The site on this target poses a mixed chemical problem. Most of it is a greasy, partly aromatic surface formed by neighbouring helices, which calls for well-fitted nonpolar side chains. Acidic residues at one edge, with basic ones nearby, call for matched charge. A binder must satisfy both demands with a few loop residues.

The target was an ImmA/IrrE family metallo-endopeptidase, possibly one domain of it, and the binder was a nanobody. Every structure and every change in binding described here was computed; none was measured in the laboratory. Residues are numbered sequentially along each chain, not by an antibody scheme.

Target sequence: MNVKTLVETYKTANPFTLADNLGIEYHYVDFPDKLKGRIVVDDEEPIILLNESIKETPMKYFVMGHELKHALDHSDLLGYYSLCYGGKGKLEREANDFAEELMYYFQKEIA

Starting nanobody sequence: QVQLQESGGGLVQAGGSLRLSCAASGSGITIYEMGWYRQAPGKQRELVAVINIESANYADSVKGRFTISRDNAKNTVYLQMDSLRPEDTAVYYCNAELWRSPDEGYWGQGTQVTVSS

Modelled complex:
Amino acid sequence: MNVKTLVETYKTANPFTLADNLGIEYHYVDFPDKLKGRIVVDDEEPIILLNESIKETPMKYFVMGHELKHALDHSDLLGYYSLCYGGKGKLEREANDFAEELMYYFQKEIA
Amino acid sequence: QVQLQESGGGLVQAGGSLRLSCAASGSGITIYEMGWYRQAPGKQRELVAVINIESANYADSVKGRFTISRDNAKNTVYLQMDSLRPEDTAVYYCNAELWRSPDEGYWGQGTQVTVSS
């Protein structure tokens, strides 16, 4: 599902509100490295994990949008990429593009 | 690629005012944070003011005198500088950081502000 369709359907570009409407679970955790966020799959359900370090910054919105794309469209492929991961891939570019477009709408919404 | 163009610099007497503008251009850009930095001769570049979706933050030396604002429709940031002092004399640089690469900011070429006593 693309950004424009999500925003029109749920009447918001707030990625946290979108995750709530989509029934996607998320939690803040204290990561030991520099990761801002990641996806895990529990019982075939995607769960978004966000680093506590971004919780009090606006970057949480971008990172949430990035992980939301993975939860929506990449969750079946994450195991494969964990085995073959070696850099910036197509899925990471898609997640960044999605998040950046989402921020475009979100910034207009809260302006 | 983001290109930043500053304007509004010049010569002004102490106690006067200037308004700086910085327009960001580039295909498909969504900017996380914009701001102003300044560099006086022989000194390091220092933060003046930054603005993002949640807040505006100022260096202590300019609080109450400078106001940063942003027009998202034009991708433009402004710095209203009131009660200018000779120590505000510097080249003022616009900075923009994108959401996907906040550590790799874009910089304008700078605009000179000179405050005479």
């Amino acid at each position: 599902m693309n950004v424009k369709t999500l925003v029109e359907t749920y009447k918001t570009a707030n990625p946290f509100t979108l995750a709530d409407n989509l029934g996607i679970e998320y939690h803040y955790v204290d990561f030991p490295d520099k990761l801002k966020g990641r996806i895990v799959v529990d019982d075939e359900e995607p769960i978004i994990l966000l680093n506590e370090s971004i919780k009090e910054t606006p970057m949480k919105y971008f990172v949430m949008g990035h992980e939301l794309k993975h939860a929506l469209d990449h969750s079946d492929l994450l195991g494969y990429y964990s085995l073959c991961y070696g850099g910036k891939g197509k899925l990471e570019r898609e997640a960044n593009d999605f998040a950046e477009e989402l921020m475009y709408y979100f910034q207009k919404e809260i302006a | 690629q983001v290109q930043l163009q500053e304007s509004g610099g010049g010569l002004v007497q102490a106690g006067g005012s200037l308004r700086l503008s910085c327009a960001a251009s580039g295909s498909g850009i969504t900017i996380y944070e914009m701001g102003w930095y300044r560099q006086a001769p022989g000194k390091q570049r220092e933060l003046v003011a930054v603005i993002n979706i949640e807040s505006a933050n100022y260096a202590d030396s300019v609080k109450g005198r400078f106001t940063i604002s942003r027009d998202n429709a034009k991708n433009t940031v402004y710095l209203q500088m009131d009660s200018l002092r000779p120590e505000d004399t510097a080249v003022y640089y616009c900075n923009a950081e994108l959401w996907r690469s906040p550590d790799e900011g874009y910089w304008g070429q700078g605009t000179q502000v000179t405050v005479s006593s």

In the starting model, the nonpolar part of the site comprised the target's P58, M59, Y61, F62, M103, Y104, F106 and I110, with the target's D97 and E100 supplying negative charge. The binder met it with all three of its variable loops, CDR1, CDR2 and CDR3. This starting design was the first incumbent.

The first variant was R100T, in CDR3. The binder's R100 lay against the target's F62 and N96 and formed salt bridges with the target's D97 and E100. Relative to the incumbent, the predicted affinity of this binder for the target was lowered. T100 still touched F62, N96 and E100, but both salt bridges were gone, and the binder's W99 lost its contacts with the target's Q107. The likely reason is that threonine has no charge to offer the two acids.

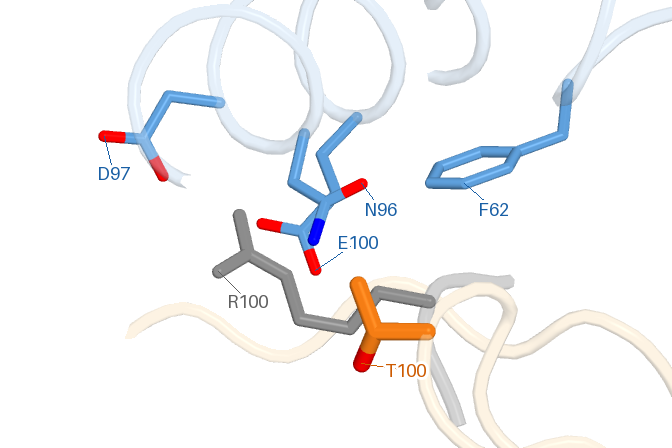
Close-up of R100T, with the old side chain in gray, the new one in orange and the target's F62, N96, D97 and E100 in blue. Dashes in these pictures mark polar contacts in a single prediction; some don't hold up in repeat predictions, and the text doesn't count them.

The next variant combined three CDR1 substitutions, T30D, I31L and Y32N. The side chain of T30 hydrogen-bonded to the backbone of the target's E100 and touched E100, M103 and Y104; the backbone of I31 hydrogen-bonded to the target's Q107; Y32 covered the target's P58 and M59. The variant was predicted to behave as a compromised binder. None of the three new residues could be placed reliably. An acid at position 30 would probably be repelled by the target's E100, though the three effects could not be separated.

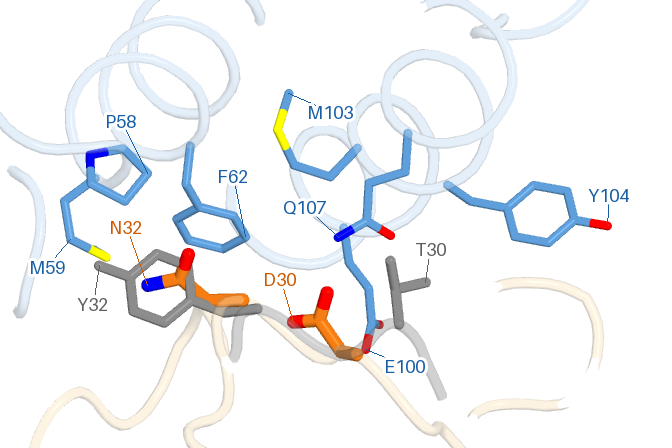
Close-up of T30D and Y32N beside the target's P58, M59, F62, E100, M103, Y104 and Q107.

Y32D was then tried alone on the same incumbent, again replacing the tyrosine that rested on the target's P58 and M59. Bearing this substitution, the binder was predicted to bind the target much less strongly. The model gave no dependable position for D32. A small, charged side chain is probably a poor substitute for a large aromatic one against a proline and a methionine.

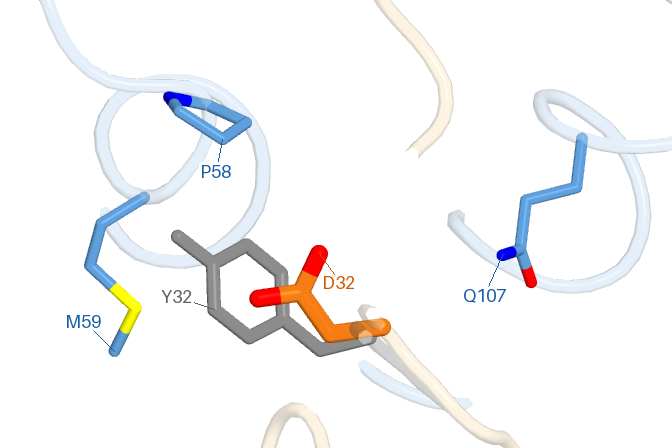
Close-up of Y32D, with the target's P58, M59 and Q107 drawn.

The following variant paired G28S in CDR1 with P102I in CDR3. G28 came only marginally near the target's E100, while P102 sat against the target's M59. Relative to the incumbent, predicted affinity was sharply lowered. Neither S28 nor I102 was placed with confidence. Isoleucine is nonpolar, as proline is, so polarity does not account for the loss at position 102, and the contacts do not show which substitution was responsible.

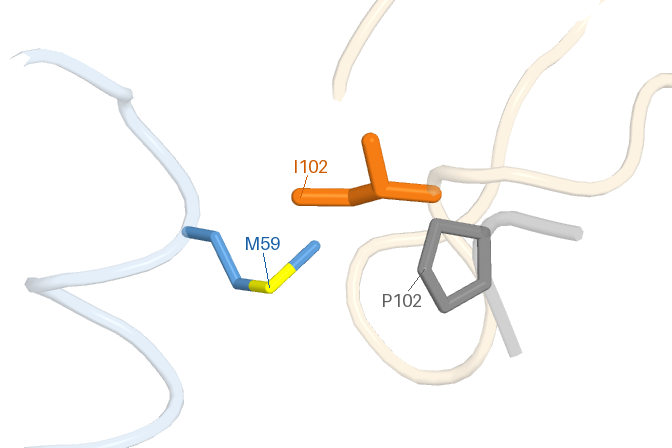
Close-up of P102I beside the target's M59.

T30I exchanged the CDR1 threonine, with its hydrogen bond to the backbone of the target's E100, for a larger nonpolar residue. This variant was predicted to be about equivalent to the incumbent, which was retained. I30 kept the contacts with the target's E100, M103 and Y104 but lost the side-chain hydrogen bond, and the backbone hydrogen bond from the binder's I31 to the target's Q107 also disappeared. Added nonpolar bulk may have offset the lost polar contacts.

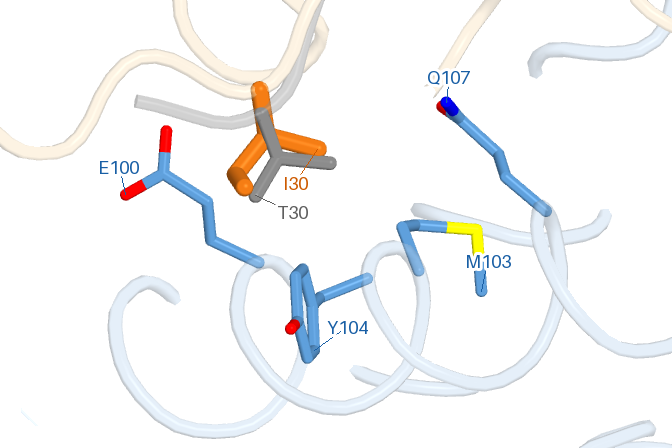
Close-up of T30I with the target's E100, M103, Y104 and Q107.

Three substitutions came next, I29R and Y32M in CDR1 and I53V in CDR2. I29 had no steady contact with the target, Y32 covered the target's P58 and M59, and I53 reached the target's P58, Y61, F106, Q107 and I110. Bearing all three, the binder was predicted to bind the target more strongly, and it became the new incumbent. R29 came just within reach of the target's E100, M32 retained both of tyrosine's contacts, and V53 kept Y61, F106 and Q107. Nearby, the binder's N52 now touched the target's P58, and the binder's E54 exchanged its contact with P58 for a salt bridge with the target's K60 and contact with Y61. A positive charge near E100 is a plausible benefit, but the gain belongs to the set.

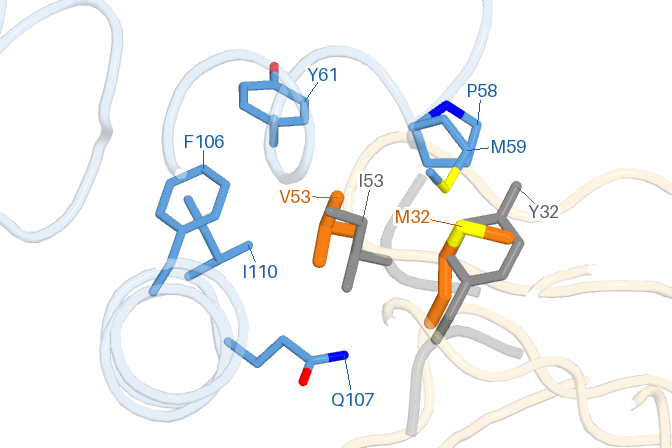
Close-up of Y32M and I53V beside the target's P58, M59, Y61, F106, Q107 and I110.

On this new background, I31V, N52Y and R100M were made together. They replaced the residue whose backbone bonded to the target's Q107, the asparagine touching the target's P58, and the arginine bridging to the target's D97 and E100. The variant was predicted to be a severely compromised binder. No new residue had a trustworthy placement. Loss of the arginine's charge probably contributed, but the shares of the other two are unknown.

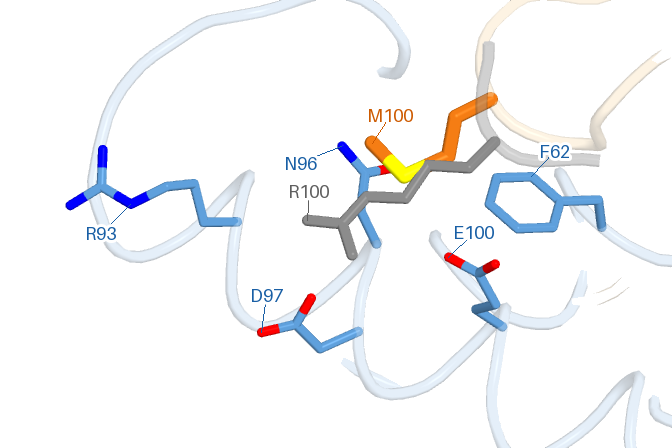
Close-up of R100M with the target's F62, R93, N96, D97 and E100.

R100S tested the same arginine alone. In the incumbent it touched the target's F62, N96 and E100 and held salt bridges with D97 and E100. With serine there, the binder was predicted to bind the target less strongly. S100 made a hydrogen bond to the target's E100 but nothing else. One hydrogen bond from a short, neutral side chain probably could not replace the arginine's charge and reach.

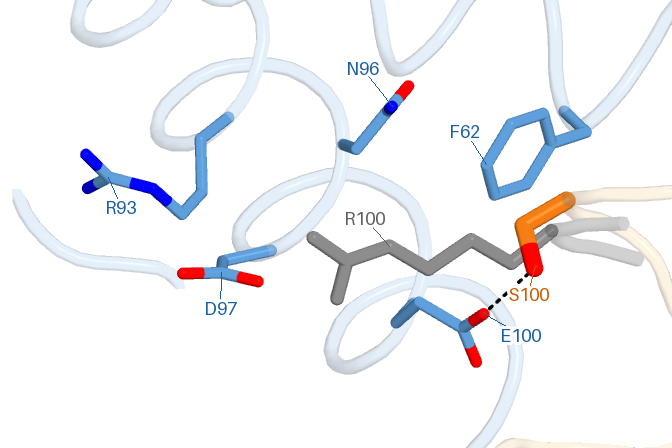
Close-up of R100S beside the target's F62, R93, N96, D97 and E100.

W99V addressed the neighbouring CDR3 tryptophan, which lay across the target's P58, M59, F62, M103 and Q107. Relative to the incumbent, predicted affinity was greatly lowered. V99 had no reliable placement. Valine is nonpolar but far smaller and not aromatic, so it probably could not cover the same surface.

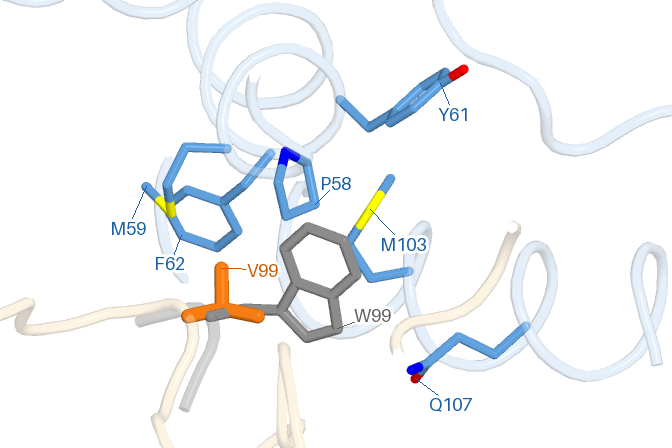
Close-up of W99V, laid onto the earlier design's pose, with the target's P58, M59, Y61, F62, M103 and Q107.

E54M replaced the CDR2 glutamate that formed a salt bridge with the target's K60 and touched Y61. The variant was predicted to be an improved binder and became the incumbent. M54 gave up the salt bridge but touched the target's E56, T57, P58, K60 and Y61, and the binder's T30 regained contact with the target's Y104. A nonpolar side chain probably suits the proline and tyrosine here better than a charged one.

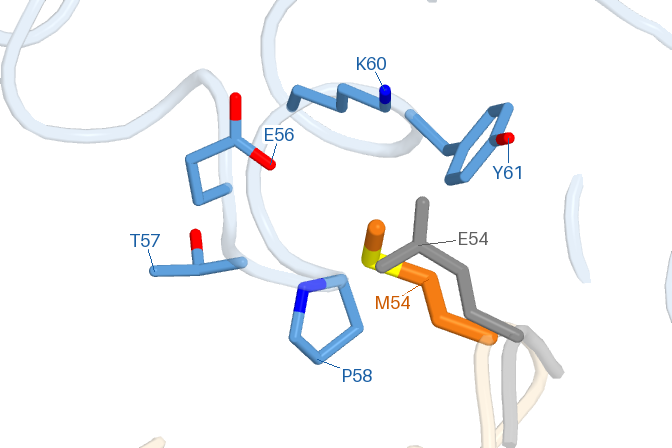
Close-up of E54M with the target's E56, T57, P58, K60 and Y61.

T30I was then repeated on this altered background, where the backbone of T30 hydrogen-bonded to the target's E100 and the residue touched E100, M103 and Y104. This time the binder was predicted to bind the target much less strongly. I30 could not be placed dependably. The earlier T30I variant had been roughly neutral, so the effect evidently depended on the surrounding sequence, and the contacts do not explain how.

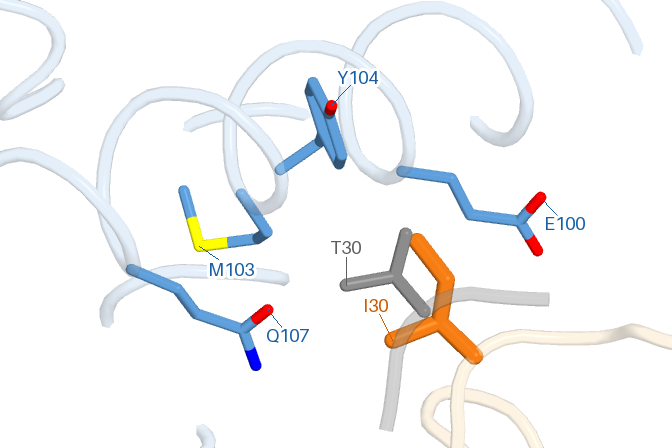
Close-up of T30I on the later background, with the target's E100, M103, Y104 and Q107.

S101R put a long, positively charged residue in CDR3 where serine had made no steady contact with the target. Relative to the incumbent, predicted affinity was neither raised nor lowered appreciably, and the incumbent stood. R101 made no steady contact either, which fits the lack of effect.

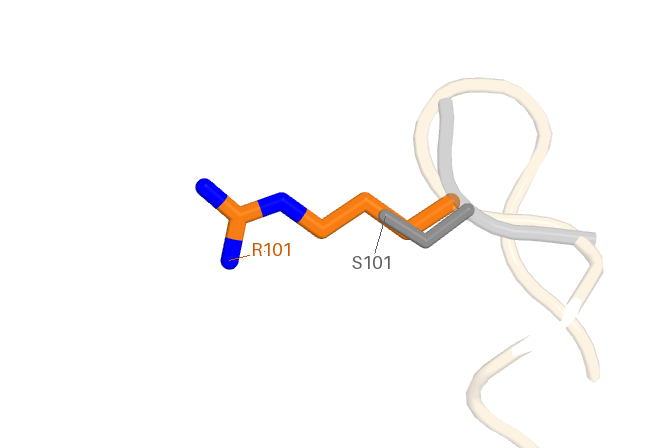
Close-up of S101R, where no target residue is close enough to be drawn.

N52V changed the CDR2 asparagine that touched the target's P58. The variant was predicted to be a badly compromised binder. V52 still touched P58, but contacts shifted around it: the binder's T30 lost the target's Y104, V53 lost Q107, and M54 lost E56 while gaining I110. These modest shifts do not fully explain so large a drop.

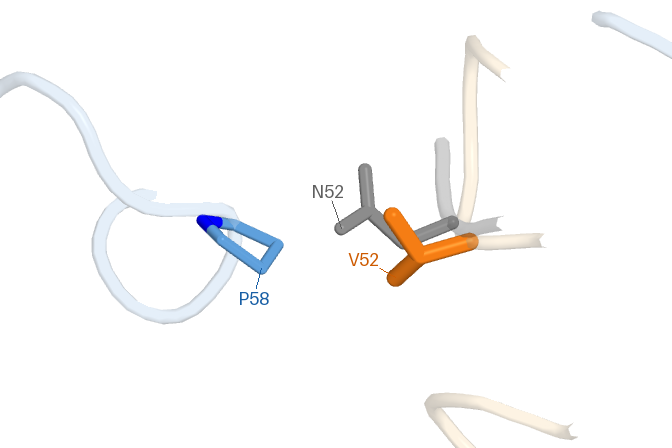
Close-up of N52V beside the target's P58.

W99D and R100L together altered the core of CDR3. W99 covered the target's P58, M59, F62, M103 and Q107 and hydrogen-bonded to Q107, while R100 bridged to the target's D97 and E100. Bearing both substitutions, the binder was predicted to bind the target much less strongly. Neither new residue was confidently placed. The pair probably put charge where the target is greasy and removed it where the target is acidic.

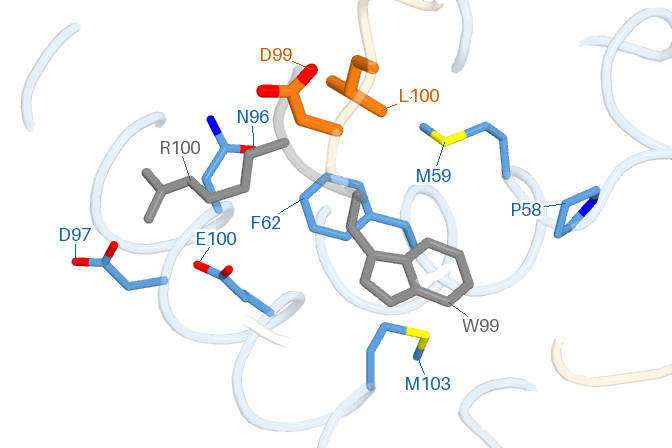
Close-up of W99D and R100L, laid onto the earlier design's pose, with the target's P58, M59, F62, N96, D97, E100 and M103.

E97K reversed a charge in CDR3 at a position with no steady target contact. Relative to the incumbent, predicted affinity was raised, and K97 was carried forward. The lysine made no steady contact either. The target has more acidic than basic residues, so a favourable longer-range charge effect is possible, but no contact demonstrates it.

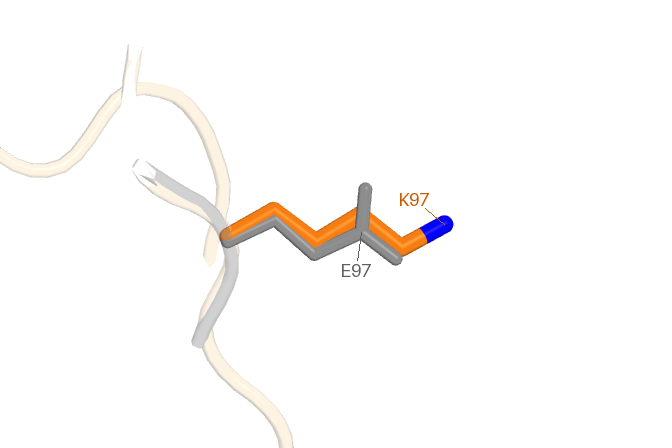
Close-up of E97K, where no target residue is close enough to be drawn.

T30V and W99M were combined next. The backbone of T30 hydrogen-bonded to the target's E100, with further contact to Y104, and W99 held its broad nonpolar contacts and its hydrogen bond to the target's Q107. The variant was predicted to be a severely compromised binder. Neither replacement was reliably positioned. Methionine is nonpolar but lacks tryptophan's aromatic breadth, a probable part of the loss, though T30V may also have contributed.

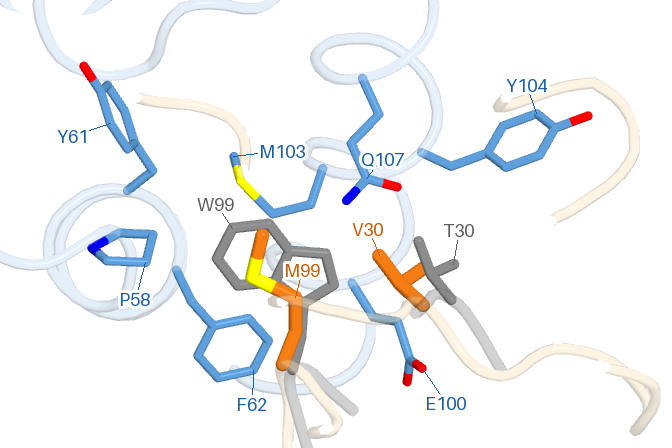
Close-up of T30V and W99M with the target's P58, Y61, F62, E100, M103, Y104 and Q107.

T30I returned once more, now paired with S55G in CDR2. T30 still made its backbone hydrogen bond to the target's E100 and touched E100 and Y104; S55 had no steady target contact. Bearing both substitutions, the binder was predicted to bind the target more strongly, and it became the incumbent. I30 kept every contact of T30, and G55 made none. The contacts therefore do not explain the gain, which cannot be assigned to either substitution.

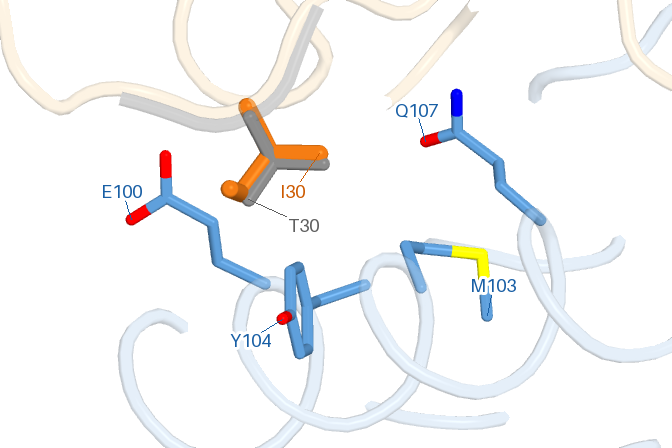
Close-up of T30I from the pairing with S55G, beside the target's E100, M103, Y104 and Q107.

The last variant joined M32R in CDR1 with P102M in CDR3. M32 touched the target's P58 and M59, and P102 touched the target's M59 and Y85. Relative to the incumbent, predicted affinity was strongly lowered. R32 kept only M59, and M102 likewise kept M59 but lost Y85. A charged side chain probably suits the P58 and M59 surface poorly, although the paired change prevents a firm assignment.

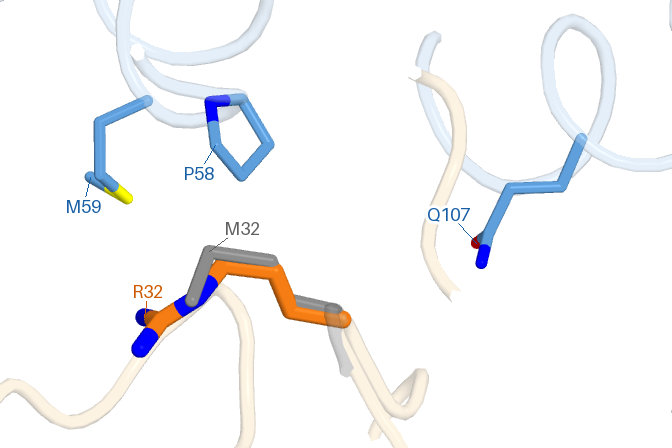
Close-up of M32R with the target's P58, M59 and Q107.

The best design overall was therefore the variant that added T30I and S55G. It also carried I29R, Y32M, I53V, E54M and E97K, and was predicted to bind far more strongly than the starting nanobody.

Final nanobody sequence: QVQLQESGGGLVQAGGSLRLSCAASGSGRIIMEMGWYRQAPGKQRELVAVINVMGANYADSVKGRFTISRDNAKNTVYLQMDSLRPEDTAVYYCNAKLWRSPDEGYWGQGTQVTVSS

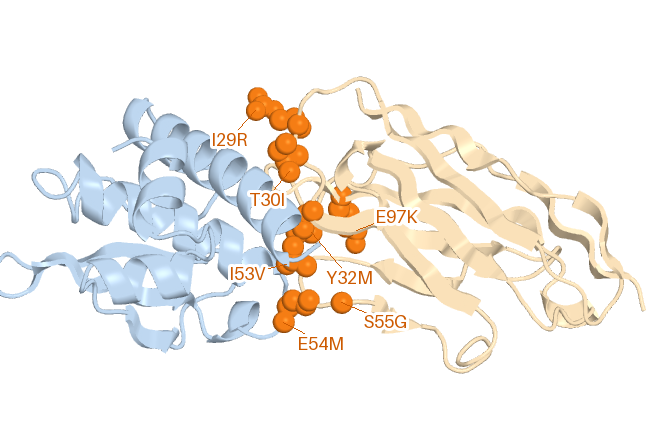
The whole final complex, with the target in pale blue, the binder in pale orange and the side chains that differ from the start shown as orange spheres.

For this target, the predictions favored a binder anchored by CDR3. Position 99 called for a broad aromatic: tryptophan covered the target's P58, M59, F62 and M103, and valine alone was costly. Aspartate and methionine there also appeared only in losing variants, each with another substitution. Position 100 called for a long, positively charged side chain facing the target's D97 and E100; threonine and serine each weakened predicted binding on their own.

In the supporting loops, position 32 favored a sizeable, uncharged side chain against the target's P58 and M59. Tyrosine and methionine both served, while aspartate alone was strongly unfavorable. Position 54 favored methionine over glutamate, and position 52 favored asparagine over valine. Valine at position 53 and arginine at position 29 belonged to an improved set, with arginine bridging to the target's E100 in the final model, but neither was tested alone. Isoleucine at position 30 depended on its background, and proline at 102 was replaced only in losing pairs. Lysine at 97 helped without contact, a reminder that contacts alone do not account for every prediction. The main things to avoid were acid or lost bulk on the nonpolar surface, and loss of positive charge opposite the target's acids.